Interviewer: The target is a DUF4304 domain-containing protein from Bacteroides. Its sequence is: MENCSRYLLIMDSKEFKKRFGKIAKSYGFKSAYGGWYKENDECISLFWLQKSSYVNEFYLNLRAYIQGAFDRHYSINKEIMKSSFGHVIDQITGNSIFDLEDVTMSDEERTKRLEATFSDVIVPFTTQTLSKVGIIKMFEEKRIYLTPAVREELGIE

Our starting minibinder is: SREEEIKEMLEIMREFLSEYIDDEKEIEAILEQIEYLMEKFEDNPEKTYEYLERVADEVIEKYAQ

This is the structural model for those sequences.
């Protein structure tokens, strides 16, 4: 007897991204240019899902930009949202919730893990990278990498 | 080894970036970001090549115009 819908089906990438975005919206993130962000007068903090060209999975990209750094004002646009670069960069990979071929996880369990990923990873990252003080503290704690150029802009070593 | 593979890729990328970017400090900043993310990919060549392809396309679009 075949299972019709929802039991062990491979999740569609568009449905996953829609579900991911719904959770992002519930945490107050705005969406633009295929990604999600928050911003204030000091920083932009953003994330987006990159679909693998080889396997049915996503990579979660995290970025932040410091307003005024390099004598520049940053605005959300297509270039900023999906850049391979940033003042703070990170990528979350190898997590089974982003592997859409994983049939051992129910839709309910995947949703719970997505919510945990937001509360444990995305929200803490974006909250702390929305200020220069937060970025500096993360760097001092060895939680992020900052290039020498960004450290100079922040007045740190 | 993995470390040697990363170093080889960084040298290839350095040669590529030098064709488009004159500022050596800018090249080094880009390479440091590449190295950081490649280390996070662990031994996953698909993620590595996808990332490096995006970097190359972005550099060409930004500097070849």
């Amino acid at each position: 007897m075949e299972n019709c819908s929802r039991y062990l089906l491979i999740m569609d990438s568009k449905e996953f991204k829609k579900r991911f975005g719904k959770i992002a919206k519930s945490y107050g993130f705005k969406s633009a240019y295929g990604g999600w962000y928050k911003e204030n007068d000091e920083c932009i903090s953003l994330f987006w899902l990159q679909k693998s060209s080889y396997v049915n999975e996503f990579y979660l990209n995290l970025r932040a930009y410091i307003q005024g750094a390099f004598d520049r004002h940053y605005s959300i646009n297509k270039e900023i949202m999906k850049s391979s670069f940033g003042h703070v960069i990170d990528q979350i990979t190898g997590n089974s919730i982003f592997d859409l071929e994983d049939v051992t996880m129910s839709d309910e369990e995947r949703t719970k893990r997505l919510e945990a990923t937001f509360s444990d990873v995305i929200v803490p990252f974006t909250t702390q990278t929305l200020s220069k003080v937060g970025i500096i503290k993360m760097f001092e704690e060895k939680r992020i990498y900052l290039t020498p150029a960004v450290r100079e802009e922040l007045g740190i070593e | 080894s993995r470390e040697e593979e990363i170093k080889e890729m960084l040298e290839i990328m350095r040669e590529f970036l030098s064709e488009y970017i004159d500022d050596e400090k800018e090249i080094e900043a880009i390479l440091e970001q590449i190295e950081y993310l490649m280390e996070k990919f662990e031994d996953n060549p698909e993620k590595t090549y996808e990332y490096l392809e995006r970097v190359a396309d972005e550099v060409i679009e930004k500097y070849a115009q």

What is the site like?

Designer: It combines strands, loops and parts of helices, with both polar and nonpolar side chains. Every structure and binding outcome here is computed rather than measured. The starting binder, our initial reference, has no reliably modelled position on the target.

Interviewer: What do Lys40Gln and Phe41Ile in binder helix 2 do, together with Arg54Met in helix 3?

Designer: Computed binding goes down. Neither design docks convincingly, so contacts cannot explain why.

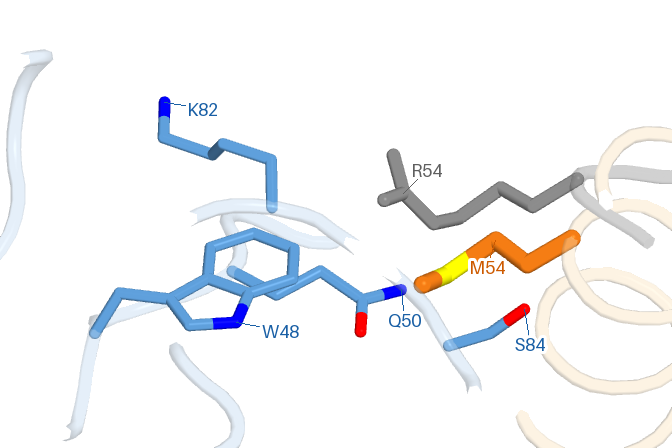
Arg54Met with target Trp48, Gln50, Lys82 and Ser84; close-ups show old side chains in gray, new in orange and target residues in blue. The close-ups each come from a single predicted structure, whose polar contacts are dashed; the text counts only contacts that most of the models share.

Interviewer: And Glu58Lys, in helix 3?

Designer: This candidate is predicted to bind worse. The charge reverses, but there is no dependable pose to interpret.

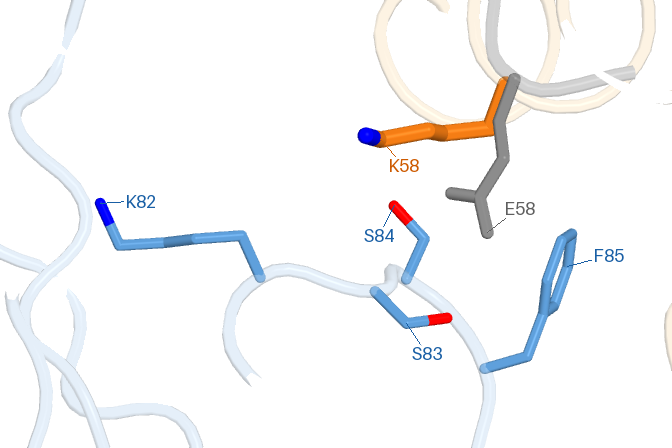
Glu58Lys with target Lys82, Ser83, Ser84 and Phe85.

Interviewer: What about Arg54Phe?

Designer: Computed binding stays about level. An aromatic ring in place of the charge leaves the placement uncertain.

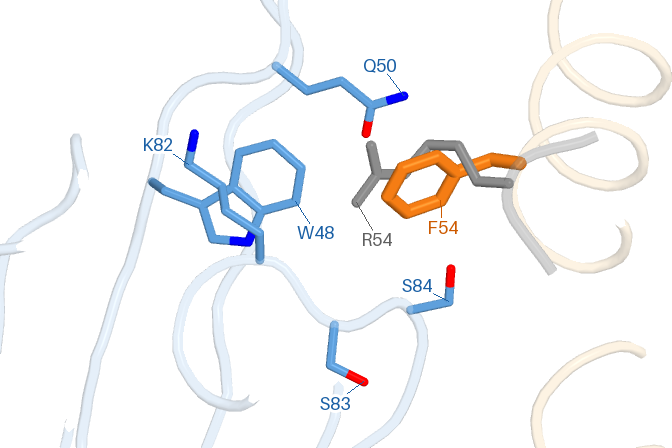
Arg54Phe with target Trp48, Gln50 and Lys82.

Interviewer: Glu32Ile in helix 2, paired with Arg54Asn?

Designer: The pair is predicted to bind about as before, still without a settled pose.

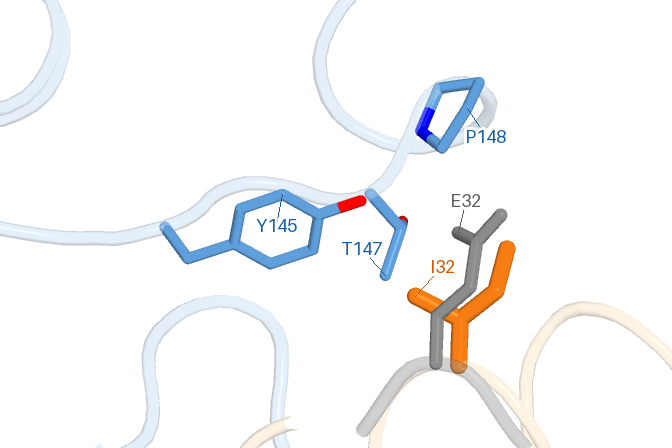
Glu32Ile with target Tyr145, Thr147 and Pro148.

Interviewer: How does Gln33Ser fare?

Designer: Computed binding hardly moves. Shortening this polar helix 2 side chain yields no trustworthy contacts.

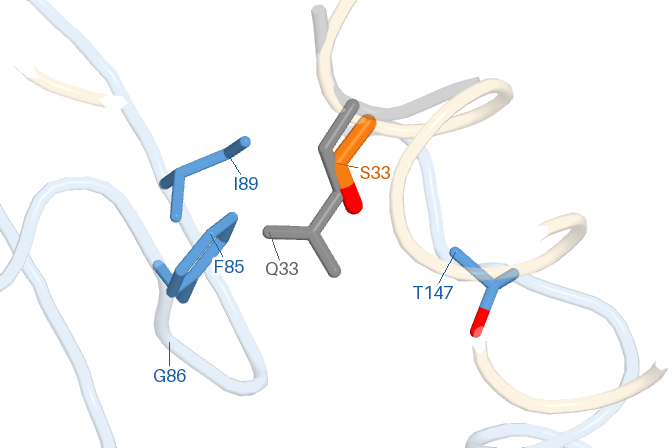
Gln33Ser with target Phe85, Gly86 and Ile89.

Interviewer: And Lys47Ser, in helix 3?

Designer: Predicted binding is much the same, and docking remains unresolved. The starting design is still the reference.

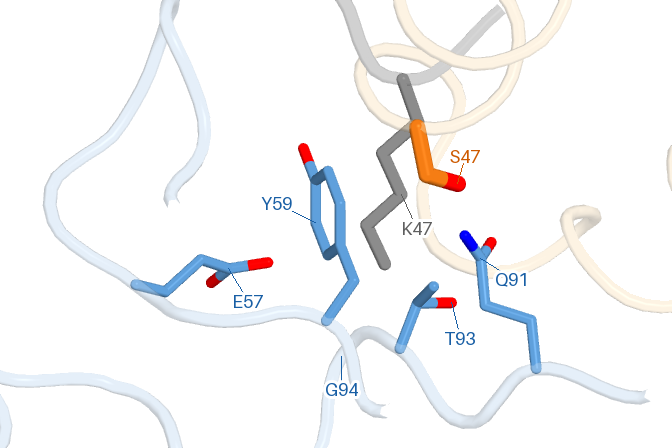
Lys47Ser with target Tyr59, Gln91 and Thr93.

Interviewer: What happens with Glu32Leu?

Designer: Computed binding goes up, making this the reference. A credible pose emerges, with Leu32 against target Thr147 and Pro148. Their methyl group and ring probably suit a nonpolar neighbor better than a carboxylate. Isoleucine brought no such gain, though either its shape or the accompanying Arg54Asn could be responsible.

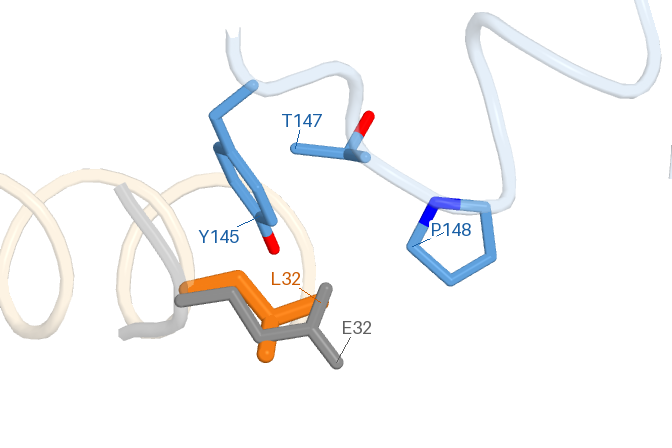
Glu32Leu with target Tyr145, Thr147 and Pro148.

Interviewer: What about Glu58Arg?

Designer: It is predicted to bind far worse. In the reference, Glu58 hydrogen-bonds to target Ser83 and Ser84, including the Ser84 backbone, and rests against Phe85. With arginine, no reliable pose remains. This loop seems to favor a hydrogen-bond acceptor over a positive side chain, which also fits the lysine result.

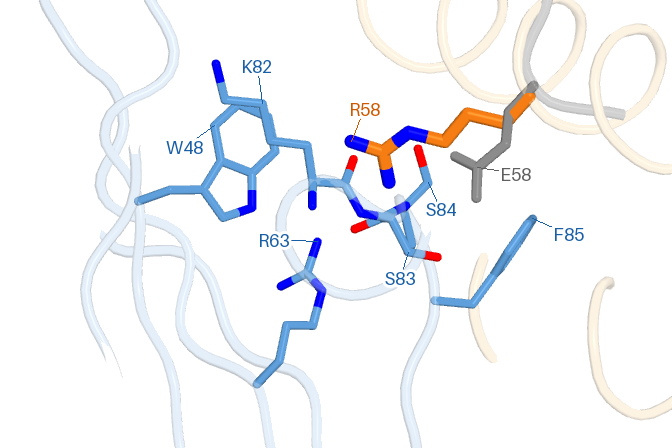
Glu58Arg laid onto the earlier design's pose, with target Ser83, Ser84 and Phe85.

Interviewer: Leu37Ile, Glu46Asp and Tyr51Leu together?

Designer: Computed binding goes down sharply. Leu37 in helix 2 had leaned on target Ile89, while in helix 3 Glu46 met target Tyr54 and Tyr51 grazed Ser84. The pose becomes uncertain, and no single mutation can be blamed.

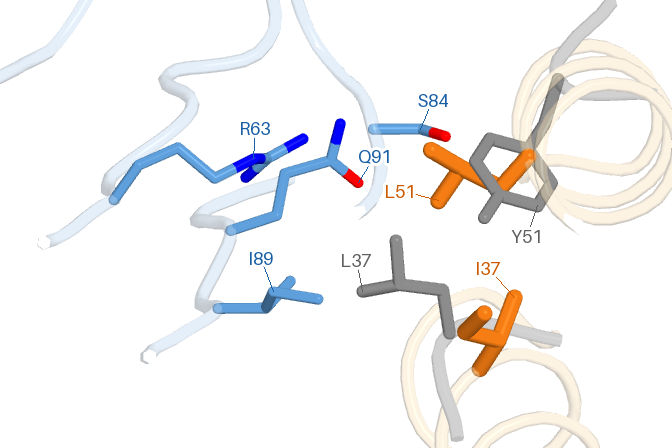
Leu37Ile and Tyr51Leu with target Arg63, Ser84, Ile89 and Gln91.

Interviewer: What of Ile30Leu in helix 2 with Tyr49Phe in helix 3?

Designer: This candidate is predicted to bind far better and becomes the reference. Position 30 still touches target Phe85, and position 49 still only brushes target Tyr54. Elsewhere, binder Ile34 now reaches Phe85, and Glu58 nestles against Ser84. The helices may fit more snugly around that loop, but the two mutations' contributions cannot be separated.

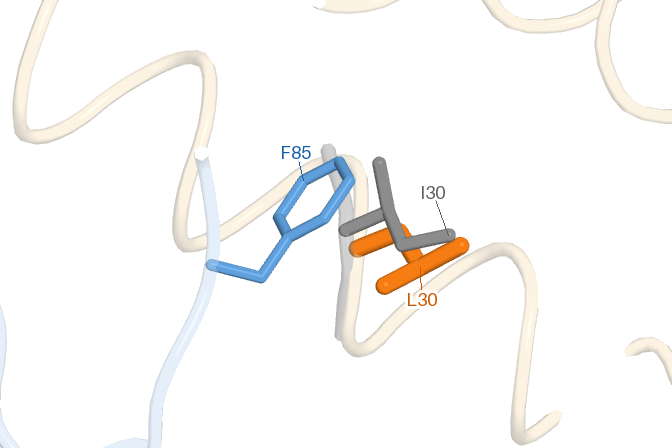
Ile30Leu with target Phe85.

Interviewer: And Phe49Val, Tyr51Arg and Glu58Ser?

Designer: Computed binding goes down steeply, and the docking becomes unreliable. Phe49 and Tyr51 had only glancing contacts, whereas Glu58 hydrogen-bonded to target Ser83 and Ser84. Serine may be too short to do that, although the other mutations could also matter.

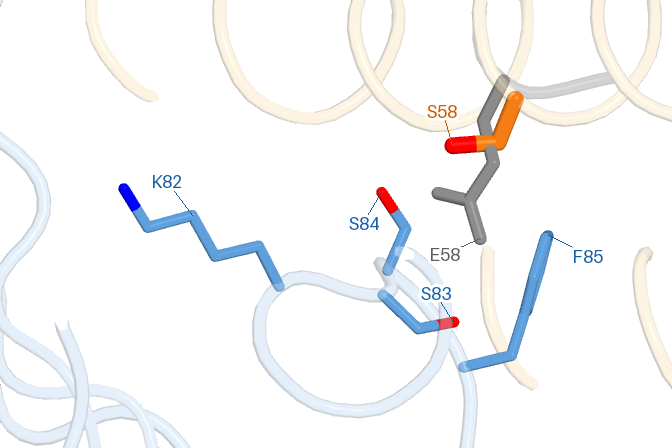
Glu58Ser laid onto the earlier design's pose, with target Ser83, Ser84 and Phe85.

Interviewer: How about Glu50Trp, in helix 3?

Designer: The candidate is predicted to bind much worse. Glu50 lay against target Ser52 and Tyr54 and hydrogen-bonded to Ser53, backbone included. With tryptophan there is no convincing pose, perhaps because a bulky ring cannot replace a carboxylate in this polar loop.

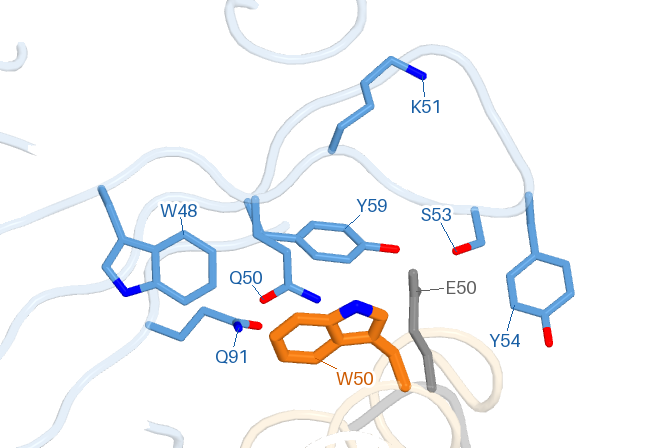
Glu50Trp laid onto the earlier design's pose, with target Ser53, Tyr54 and Tyr59.

Interviewer: And Glu50Asp?

Designer: Computed binding goes up substantially, so this is the new reference. Asp50 gives up the hydrogen bond to target Ser53's side chain, keeps the backbone one, and adds bonds to Ser52 and Tyr59. Binder Ile34's helix aside, the gains extend along helix 3: Glu46 reaches target Val55, and Tyr51 hydrogen-bonds to the Ser84 backbone. The shorter acid probably lets this helix sit closer.

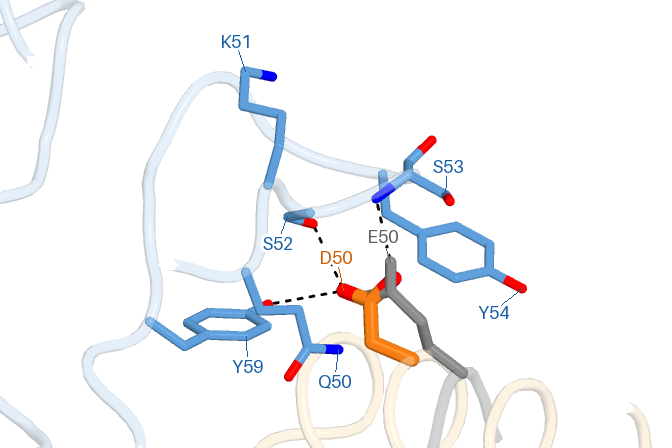
Glu50Asp with target Ser52, Ser53, Tyr54 and Tyr59.

Interviewer: What do Leu32Thr and Lys47Gln do?

Designer: Together they are predicted to bind worse. Leu32 lay against target Pro148, whereas Thr32 only skims Tyr145 and Thr147. Gln47 keeps lysine's contacts with target Tyr59 and Thr93 and adds hydrogen bonds to Tyr59 and Gln91, while binder Gln33 gains contact with Thr147. Lost nonpolar contact may outweigh these additions, though neither mutation is isolated.

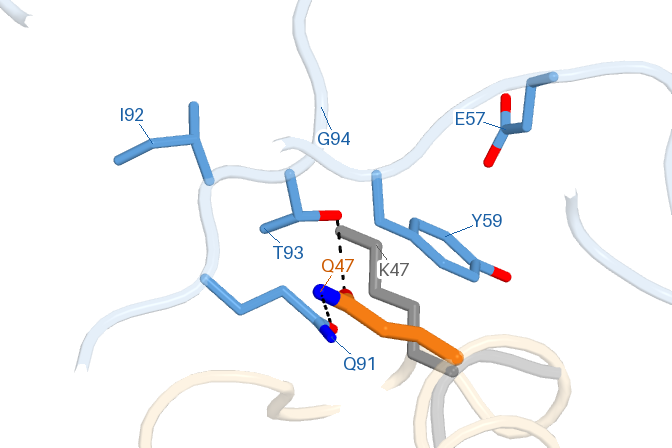
Lys47Gln with target Tyr59, Gln91 and Thr93.

Interviewer: Arg2Ser, Ala29Glu and Glu46Ile?

Designer: Computed binding goes up, and all three enter the reference. Position 2, in helix 1, has no lasting target contact either way. In helix 2, Ala29 scarcely reached target Thr147; Glu29 hydrogen-bonds to it, and Leu32 touches it too. Ile46 keeps glutamate's neighbors, target Tyr54 and Val55, which plausibly prefer a nonpolar partner. The credit belongs to the set.

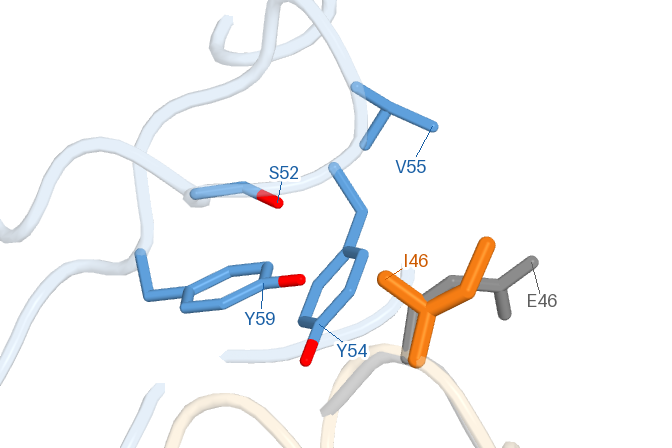
Glu46Ile with target Tyr54 and Val55.

Interviewer: What about Asp50Tyr?

Designer: It is predicted to bind far worse. Tyr50 spreads across the target loop and hydrogen-bonds to the Lys51 backbone, but loses aspartate's bonds to Ser52, Ser53 and Tyr59. Binder Ile46 also leaves target Val55, and Tyr51 leaves Ser84. As with tryptophan, bulk probably displaces the helix.

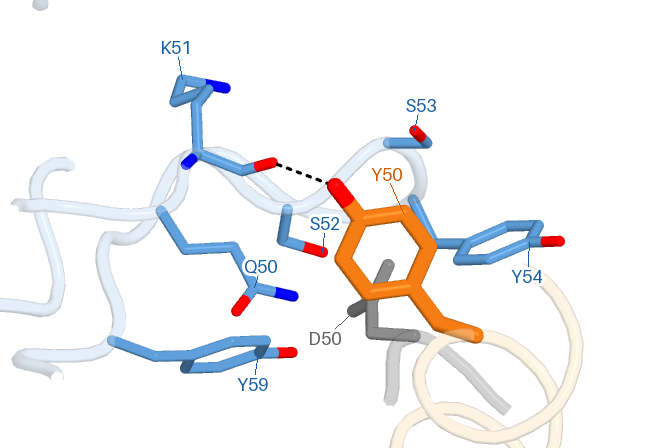
Asp50Tyr with target Lys51, Ser52, Ser53, Tyr54 and Tyr59.

Interviewer: Which design comes out best overall?

Designer: The one carrying Arg2Ser, Ala29Glu, Ile30Leu, Glu32Leu, Glu46Ile, Tyr49Phe and Glu50Asp. It has a confidently modelled interface and is predicted to bind far better than the start: SSEEEIKEMLEIMREFLSEYIDDEKEIEELLLQIEYLMEKFEDNPIKTFDYLERVADEVIEKYAQ

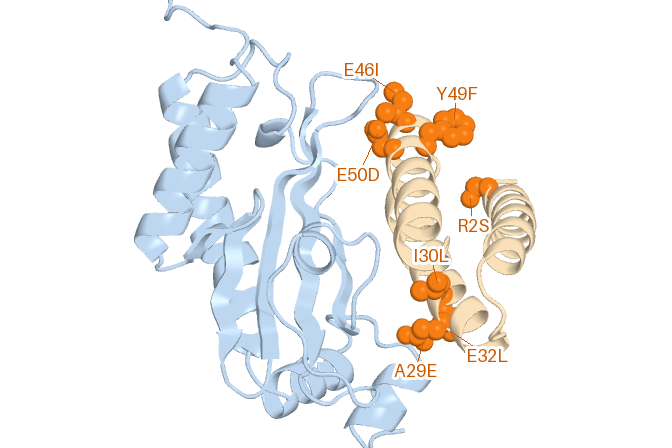
The whole final complex, with the target pale blue, the binder pale orange and side chains that differ from the start as orange spheres.

Interviewer: So what does this target want from a binder?

Designer: The predictions favor two acids on helix 3: a short one, Asp50, for target Ser52, Ser53 and Tyr59, and Glu58 for Ser83 and Ser84. On helix 2 they favor leucine at 32, against target Thr147 and Pro148.

With less direct evidence, they support nonpolar binder residues at 30 and 34 around target Phe85, at 37 against Ile89, and at 46 and 49 beside Tyr54. At the edges, binder Glu29 hydrogen-bonds to target Thr147, while Lys40 and Lys62 form salt bridges with target Asp90 and Glu79.

The predictions argue against large aromatics at binder position 50, positive charge at 58 and, more tentatively, a small polar residue at 32.